Side-chain swaps in a minibinder against a carbohydrate-binding domain-containing protein

The target is a carbohydrate-binding domain-containing protein from a Clostridiaceae bacterium.

Target sequence: MKEYNISKNAWLDIDIYPWGCDYRPKTQAKIQKGSNGFEITMKSYEKNIRMEKTERNSNVHTDSCMEFFFNAEPEKSKTYMNFEINPKGVMYIGFSKTGDRSGTGPIEAPDNEYFNMKSRITDEYWEISYTVPYEFIKQYFPTFDENKTEYIKANFYKCGDLTKHPHFGVWNNIETEEPDFHRPEFFGVINLR

Starting minibinder sequence: MITEEEVAALAEYLESAQPHGRRMTPEEVREELRRVDPETFARLLRGNLPPERVAELLRKLQE

Co-folded model of the target and the binder:
């Protein structure tokens, strides 16, 4: 299980393919502790990107997609929130009350502007950045306190279920027979202090 | 040429084997796959299905 200190301000590699894959585009995530929220930046050197989805909470995982899953109260529950985002900056925002994919579903959340969502596509990579406000986190994780909480559990994913070369990459390894990103027991540790 | 049977069988497999689970209805999956170009669909069939599932799909096509 990976353990990362948020103060290192480093790029995390999404380069483990638990279920195999020939296509493994270089993909990286950065999480920073900002004054108002966690600041997420992700980029992928993916070729042949797909970005067909346009609506909030549509099935962006069928597009080129970069994802952030986290549990901000890992000592209290196995609940988690997930952000899944395509190259147009279209967001699926979900929450699982049960701590697995059977209890996950989209939540009603503010628009992209609230999260300061930005995306760009270059000849070499595509990139997203956004902020998950602490105020938003506290609505779903009521004991979370950005000044007291010692750590969160999280993972970062790269996928593209209907892209030309489907792939399912992770930052922290997932040990399941079948593909499943909805495993908070396999999240890594992000120390906030 | 990709047939409707191939689309339906791959859609059912992708629905059950995707890392996000049952997020889409079978009809939504079929619609997405119909929009996928033939080369990409062939790669999905050969590169992402277990060999026994590929054999099962090919057997259905011969019936």
């Amino acid at each position: 299980m990976k353990e990362y200190n948020i103060s290192k301000n480093a790029w995390l590699d999404i380069d483990i393919y638990p279920w195999g894959c020939d296509y493994r585009p270089k993909t990286q995530a950065k999480i920073q502790k900002g004054s108002n929220g966690f600041e997420i930046t992700m980029k992928s050197y993916e070729k042949n990107i797909r970005m067909e989805k346009t609506e909030r909470n549509s099935n962006v995982h069928t597009d080129s997609c970069m994802e952030f899953f986290f549990n901000a109260e890992p000592e209290k529950s196995k609940t988690y929130m997930n952000f899944e985002i395509n190259p147009k900056g279209v967001m699926y925002i979900g929450f699982s009350k049960t701590g697995d994919r059977s209890g996950t579903g989209p939540i009603e959340a503010p628009d992209n502007e609230y999260f300061n969502m930005k995306s760009r596509i270059t000849d070499e990579y595509w990139e997203i950045s956004y902020t998950v406000p602490y105020e938003f986190i506290k609505q779903y994780f009521p004991t979370f306190d950005e000044n007291k909480t010692e750590y969160i559990k999280a993972n970062f994913y790269k996928c593209g279920d209907l892209t030309k070369h489907p792939h399912f990459g992770v930052w922290n390894n997932i040990e399941t027979e079948e593909p499943d990103f909805h495993r908070p027991e396999f999240f890594g540790v992000i120390n906030l202090r | 040429m990709i047939t409707e049977e191939e689309v339906a069988a791959l859609a059912e497999y992708l629905e059950s084997a995707q890392p996000h689970g049952r997020r889409m209805t079978p009809e939504e999956v079929r619609e997405e796959l119909r929009r996928v170009d033939p080369e990409t669909f062939a790669r999905l069939l050969r590169g992402n299905l277990p060999p026994e599932r590929v054999a099962e799909l090919l057997r259905k096509l011969q019936e």

All structures and effects described here come from computation, and none has been measured in an experiment.

1. The first variant puts aspartate in place of Glu32, a residue of the binder's second helix that forms salt bridges with the target's Arg50 and Lys53 and rests against its Leu162. Predicted affinity rises sharply, and this variant becomes the parent sequence. Asp32 keeps only the salt bridge to Lys53, but the binder's Leu33 now meets Leu162, and its Arg43 hydrogen-bonds to the target's His165. The shorter acid probably preserves the charge pairing while letting its neighbors settle closer.

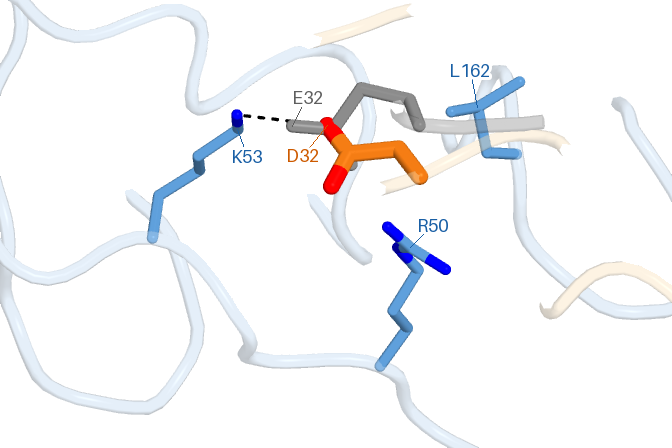
Aspartate in place of Glu32 near the target's Arg50, Lys53 and Leu162, with the old side chain gray, the new one orange and target residues blue. Each close-up shows one of several predicted models, with close polar atoms joined by dashes; only those that persist from model to model count as bonds in the text.

2. Phenylalanine is tried in place of Leu44, which lies in the third helix against the target's Leu162 and Pro166. The variant is predicted to bind far more weakly, and the parent stands. No reliable binding mode emerges. The rigid ring may be hard to accommodate in this particular sequence, though there are no contacts to confirm it.

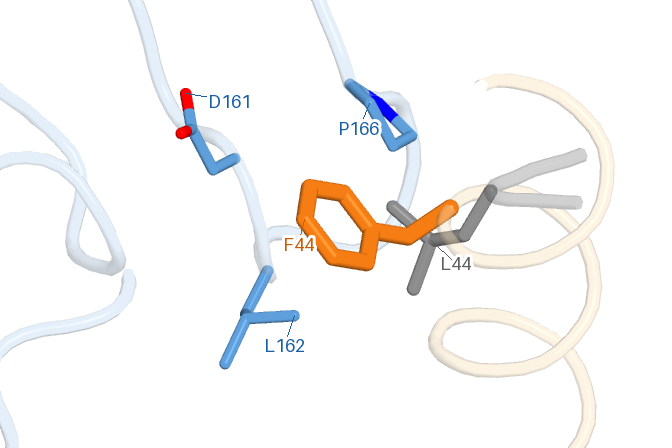
Phenylalanine in place of Leu44, with the target's Asp161, Leu162 and Pro166.

3. This variant has serine in place of Thr40 and arginine in place of Asn48. Thr40, in the third helix, hydrogen-bonds to the backbone of the target's Lys164 and touches both that residue and Pro166, while Asn48, in a loop, has no lasting partner. The pair is predicted to be beneficial, and both swaps are carried forward. Ser40 retains the interactions with Lys164, and Arg48 forms a salt bridge with the target's Glu178. The binder's Phe41 and Leu44 reach the target's Leu162 and Phe168, respectively, although its His20 and Arg43 give up hydrogen bonds to Asp161 and His165. The new charge pair is a plausible source of the gain, but neither swap is tested alone.

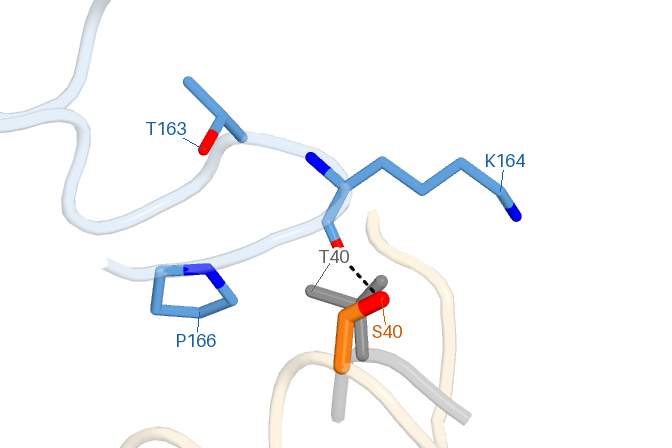
Serine in place of Thr40, beside the target's Thr163, Lys164 and Pro166.

4. Glutamine goes in place of both Asp32 and Ser40. Asp32 pairs with the target's Lys53 and makes a backbone hydrogen bond to Arg50, and Ser40 is bonded to the backbone of Lys164. Predicted affinity falls steeply, so neither swap is kept. The binder is left without a well-defined placement. Removing the charge at 32 or lengthening the side chain at 40 could each be responsible.

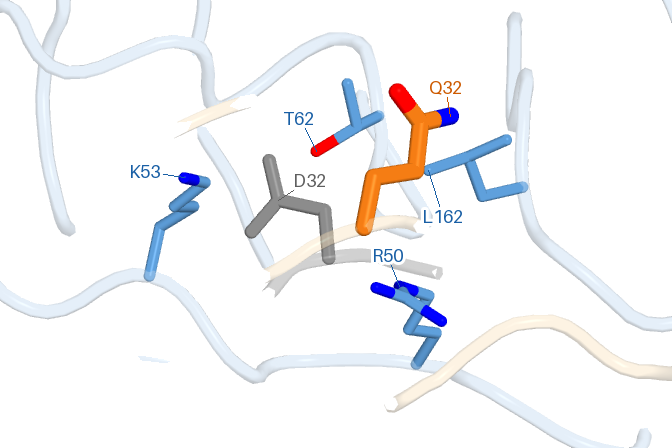
Glutamine in place of Asp32, laid onto the parent's pose, with the target's Arg50, Lys53, Thr62 and Leu162.

5. Asparagine is put in place of the binder's His20. This loop residue nestles among the target's His61, Glu67, Cys159 and Phe181, with a hydrogen bond to Glu67 and a backbone hydrogen bond to His182. The swap is predicted to diminish binding greatly and is dropped. Asn20 lies elsewhere, bonded to the backbone of the target's Ser102 and Thr104, and the binder's Phe41 loses Leu162. In this parent, the histidine ring seems to help hold the loop in its pocket.

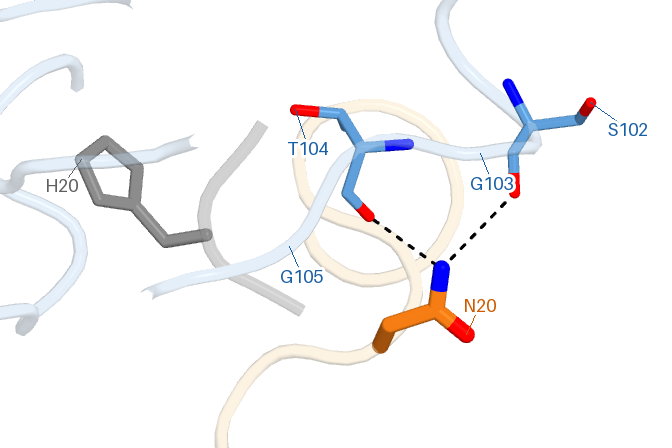
Asparagine in place of His20, with the old binder laid onto the new pose near the target's Ser102, Gly103, Thr104 and Gly105.

6. Near the binder's N-terminus, serine is introduced in place of Thr3, which has no persistent contact with the target. The variant is predicted to bind more tightly and becomes the parent sequence. Ser3 also stays clear of the target, and the only addition is a contact between the binder's His20 and the target's His182. The contacts offer no real explanation for the gain.

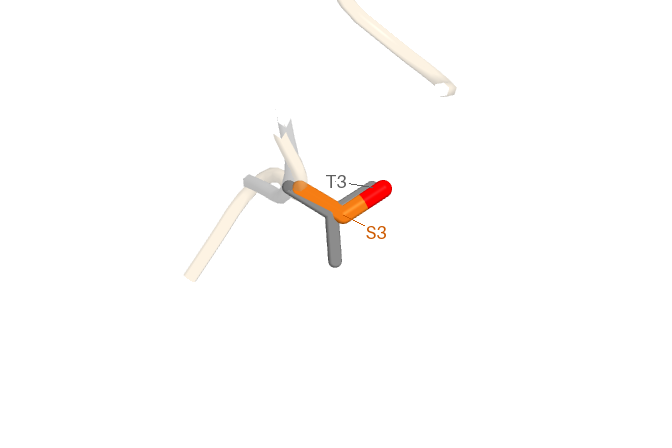
Serine in place of Thr3, with no target residue close enough to be drawn.

7. The next variant combines glutamine in place of Ser40 with phenylalanine in place of Arg48. The old residues interact with the target's Lys164 and Glu178, respectively. Together the swaps are predicted to be strongly deleterious, and the parent is unchanged. No convincing complex is modelled. Phenylalanine cannot form the salt bridge, and glutamine may be too long for a close approach to the target's backbone. Gln40 also appears in variant 4, which casts suspicion on it without isolating its effect.

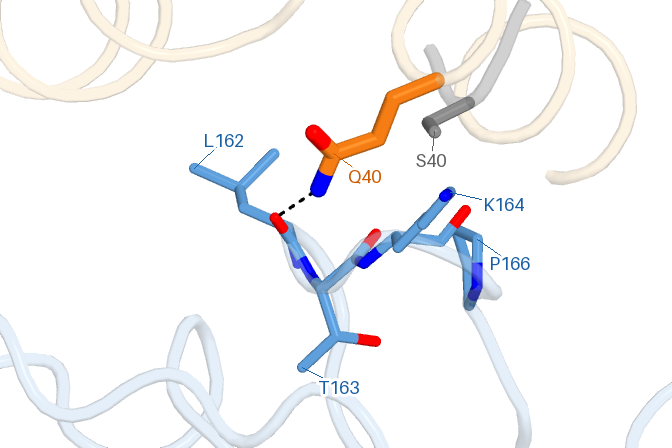
Glutamine in place of Ser40, with the target's Leu162, Thr163, Lys164 and Pro166.

8. Asparagine in place of His20 is tested in the parent that now carries Ser3. Here the histidine touches the target's His61, Glu84, Phe181 and His182 and hydrogen-bonds to Glu67 and Glu84. Once again predicted affinity falls a long way, and histidine stays. This time the binder finds no dependable position, consistent with this parent also relying on the ring to seat the loop.

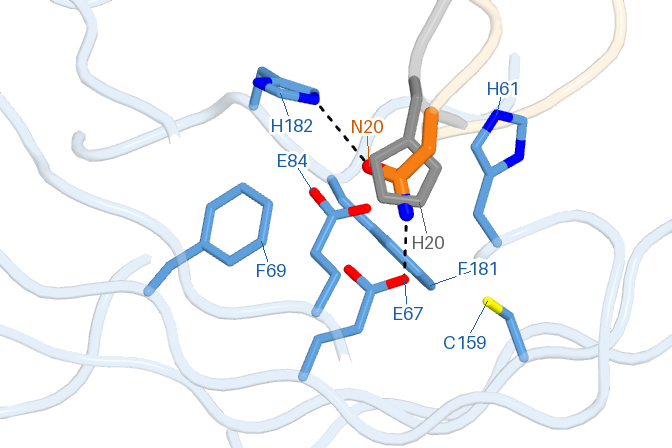
Asparagine in place of His20, among the target's His61, Glu67, Glu84, Phe181 and His182.

9. This variant carries serine in place of Gln18 and phenylalanine in place of Leu44. Gln18, in a loop, leans on the target's Asp161, and Leu44 now lies against Pro166 and Phe168. The combination is predicted to boost binding, and both swaps enter the parent sequence. Ser18 hydrogen-bonds to Asp161, while Phe44 spans Asp161, Pro166 and Phe168. The binder's His20 regains close contact with Glu67 and Cys159 and trades its packing against His182 for a backbone hydrogen bond. Given variant 2, the fit of Phe44 evidently depends on context. The smaller residue at 18 may make room near Asp161, but the swaps adopted in between could matter too.

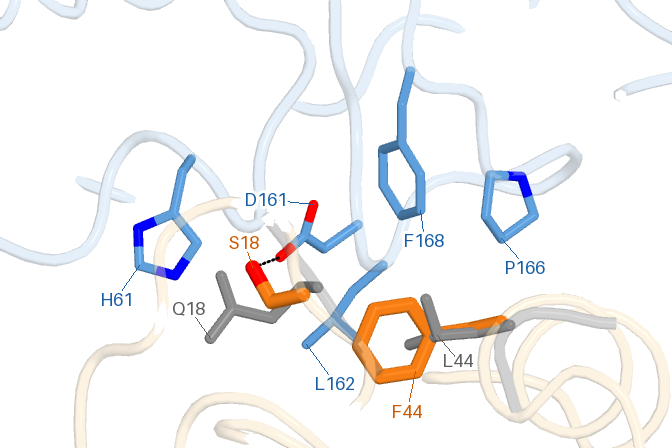
Serine in place of Gln18 and phenylalanine in place of Leu44, with the target's His61, Asp161, Leu162, Pro166 and Phe168.

10. Arginine in place of Gly21 is paired with asparagine in place of Phe41. Gly21, in a loop, only grazes the target's Arg101, and Phe41, in the third helix, sits against Leu162. The variant is predicted to bind much more weakly and is set aside. Arg21 hydrogen-bonds to the backbone of the target's Pro179 but presses against the like charge of Arg101. Asn41 leaves Leu162 to touch Pro166 and bond to the backbone of Thr163, and the binder's His20 shifts from Cys159 toward Phe69 and Glu84. Charge repulsion and the lost hydrophobic contact are both plausible causes.

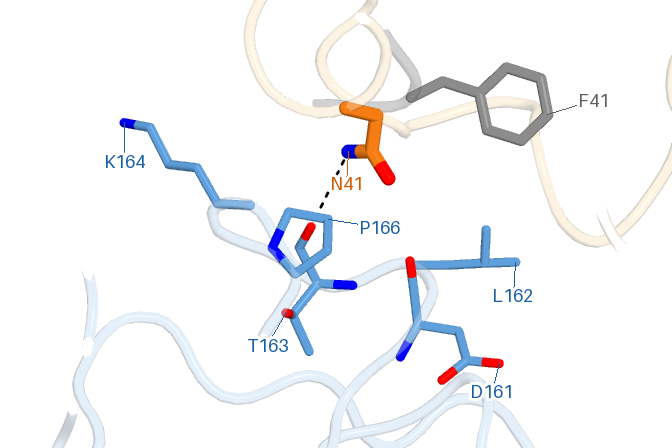
Asparagine in place of Phe41, near the target's Asp161, Leu162, Thr163, Lys164 and Pro166.

11. Alanine is tried in place of Arg43, a third-helix residue that hydrogen-bonds to the backbone of the target's Lys164 and lies along Pro166. The swap is predicted to be neutral, and the parent keeps its arginine. Ala43 just brushes Pro166, and the binder's Arg22 loses a hydrogen bond to the target's His61. These interactions apparently add little, perhaps because fixing a long, flexible side chain costs about as much as it returns.

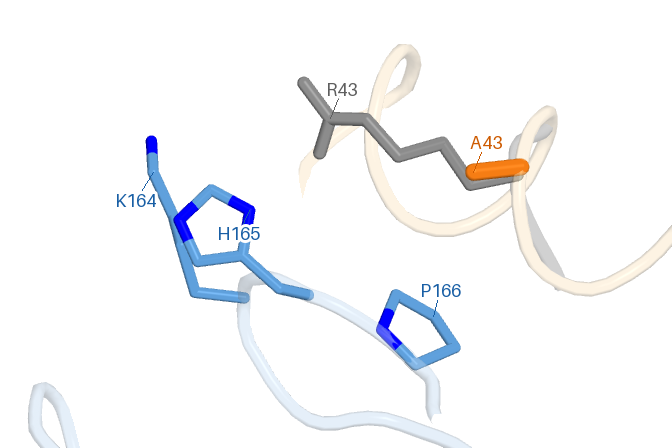
Alanine in place of Arg43, beside the target's Lys164, His165 and Pro166.

12. In the first helix, tryptophan goes in place of Tyr13, which makes no regular contact with the target. Predicted affinity is essentially unchanged, and the swap is not adopted. Trp13 likewise finds no partner, while the binder's Arg46 moves from the target's Trp19 to Pro179. A larger ring seems to offer nothing at a position away from the interface.

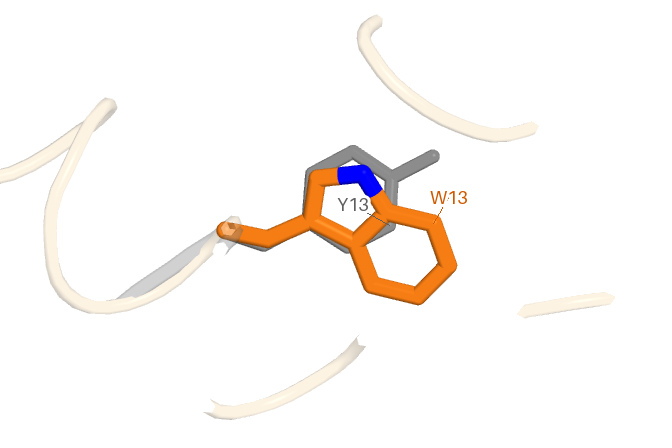
Tryptophan in place of Tyr13, with no target residue within drawing range.

13. Asparagine in place of His20 is now examined in the parent containing Ser18 and Phe44. The histidine contacts the target's His61, Glu67, Cys159 and Phe181, hydrogen-bonding to Glu67 and, through the backbone, to His182. The variant is predicted to bind about as tightly as the parent, which is retained. Asn20 stays in the pocket, touching His61 and bonding to Glu67 and His182, and the binder's Glu15 gains a backbone hydrogen bond to the target's Arg101. The contrast with variants 5 and 8 suggests that an amide can serve here once the surrounding interface holds the loop in position.

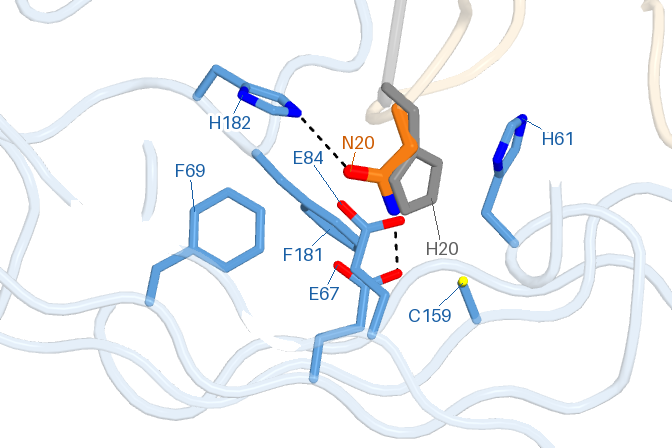
Asparagine in place of His20, with the target's His61, Glu67, Cys159, Phe181 and His182.

14. This variant has glutamate in place of Asp32 and tyrosine in place of Phe41. Asp32 engages the target's Arg50 and Lys53, and Phe41 contacts Leu162. The swaps are predicted to diminish binding substantially and are discarded. Glu32 recovers its salt bridge to Arg50 and its contact with Leu162, while Tyr41 leaves Leu162 for Pro166 and the backbone of Asp161. The binder's Met24 and Arg46 part from the target's Asn59 and Trp19, respectively. Variant 1 suggests that the longer acid accounts for some of the loss, though the tyrosine may contribute.

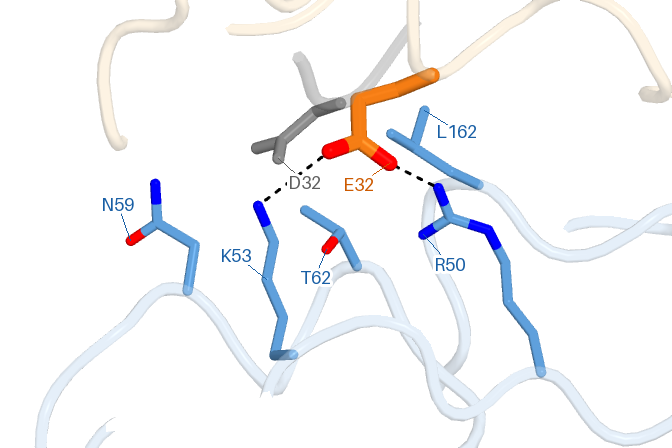
Glutamate in place of Asp32, near the target's Arg50, Lys53, Asn59, Thr62 and Leu162.

15. Leucine in place of Ala17 is combined with isoleucine in place of Arg46. Ala17, in the first helix, lightly touches the target's Phe168 and Pro179. Arg46, in a loop, hydrogen-bonds to the backbone of the target's Trp19 and Gly20 and lies against Trp19 and Phe168. Predicted affinity falls markedly, and the parent stands. Leu17 makes no more contact than alanine, Ile46 has no stable partner, and the binder's His20 shifts toward Phe69 and Glu84. Isoleucine lacks arginine's reach and hydrogen-bond donors, which may explain the loss. Yet Arg46 leaves Trp19 without penalty in variant 12, so the added bulk at 17 remains a suspect.

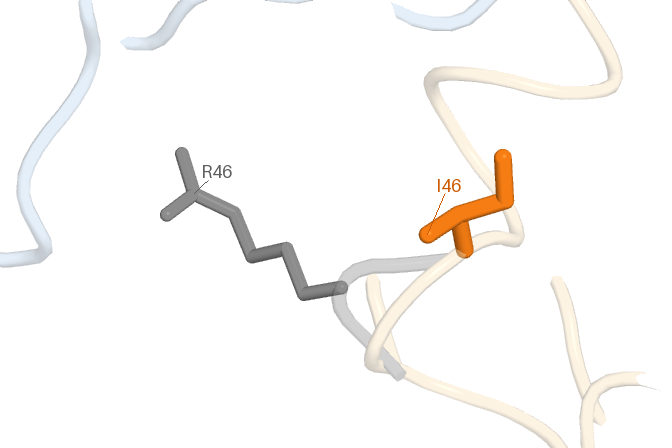
Isoleucine in place of Arg46, with the old binder laid onto the new pose and no target residue near enough to be drawn.

16. Tyrosine is put in place of the binder's Pro19. This loop residue fits against the target's Phe168, Pro179, Asp180 and Phe181 and shares a backbone-to-backbone hydrogen bond with Phe181. The swap is predicted to be highly deleterious and is not kept. The modelling yields no trustworthy arrangement of the two proteins. Proline probably both fills a tight space and shapes the backbone for its hydrogen bond, roles that a large, mobile side chain would serve poorly.

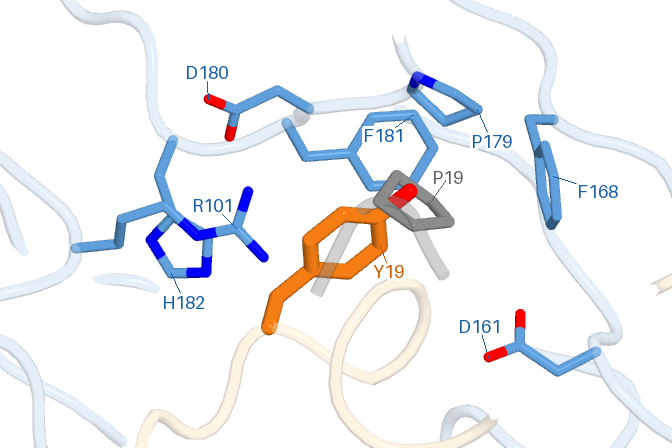
Tyrosine in place of Pro19, laid onto the parent's pose, with the target's Phe168, Pro179, Asp180 and Phe181.

The best design overall is variant 9, which carries Ser3, Ser18, Asp32, Ser40, Phe44 and Arg48. Its interface is modelled with confidence, and it is predicted to bind far more tightly than the starting design.

Final sequence: MISEEEVAALAEYLESASPHGRRMTPEEVREDLRRVDPESFARFLRGRLPPERVAELLRKLQE

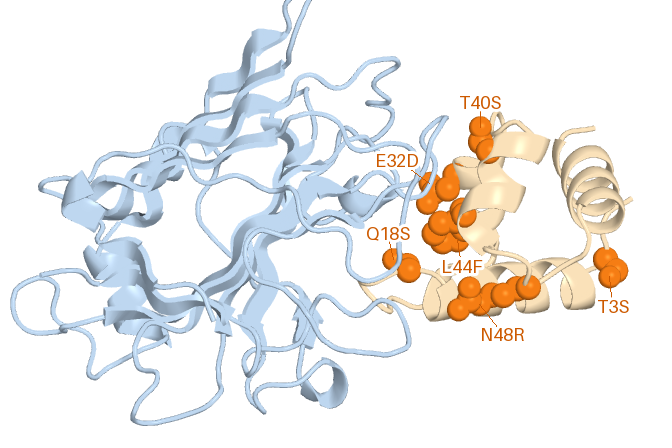
The whole final complex, with the target pale blue, the binder pale orange and the side chains that differ from the start as orange spheres.

Against this target, the predictions favor a binder loop anchored by Pro19 against the target's Phe168 and Pro179 to Phe181. Position 20 needs a hydrogen-bonding partner for the target's Glu67, with histidine more dependable than asparagine. On either side, the binder's Ser18 bonds to Asp161, and its Arg22, never varied, engages His61, Glu84 and Tyr92.

The predictions also favor a short acid at binder position 32 facing the target's Lys53, and a hydrophobic group of Leu33, Val36 and Phe41 around its Leu162. The best design places a small hydroxyl side chain at 40 by the backbone of Lys164, and arginines at 46 and 48 toward the target's Trp19 and Glu178. Phenylalanine at 44 suits Pro166 and Phe168, but only in a compatible background. Positions 13 and 43 tolerate the swaps tried.

The clearest things to avoid in the binder are a bulky aromatic at 19 and a longer acid at 32. The predictions also disfavor glutamine at 32 or 40, a positive charge at 21 beside the target's Arg101, polar replacements for Phe41, leucine at 17 and hydrophobic replacements for Arg46 or Arg48, although each of these is seen only alongside another swap.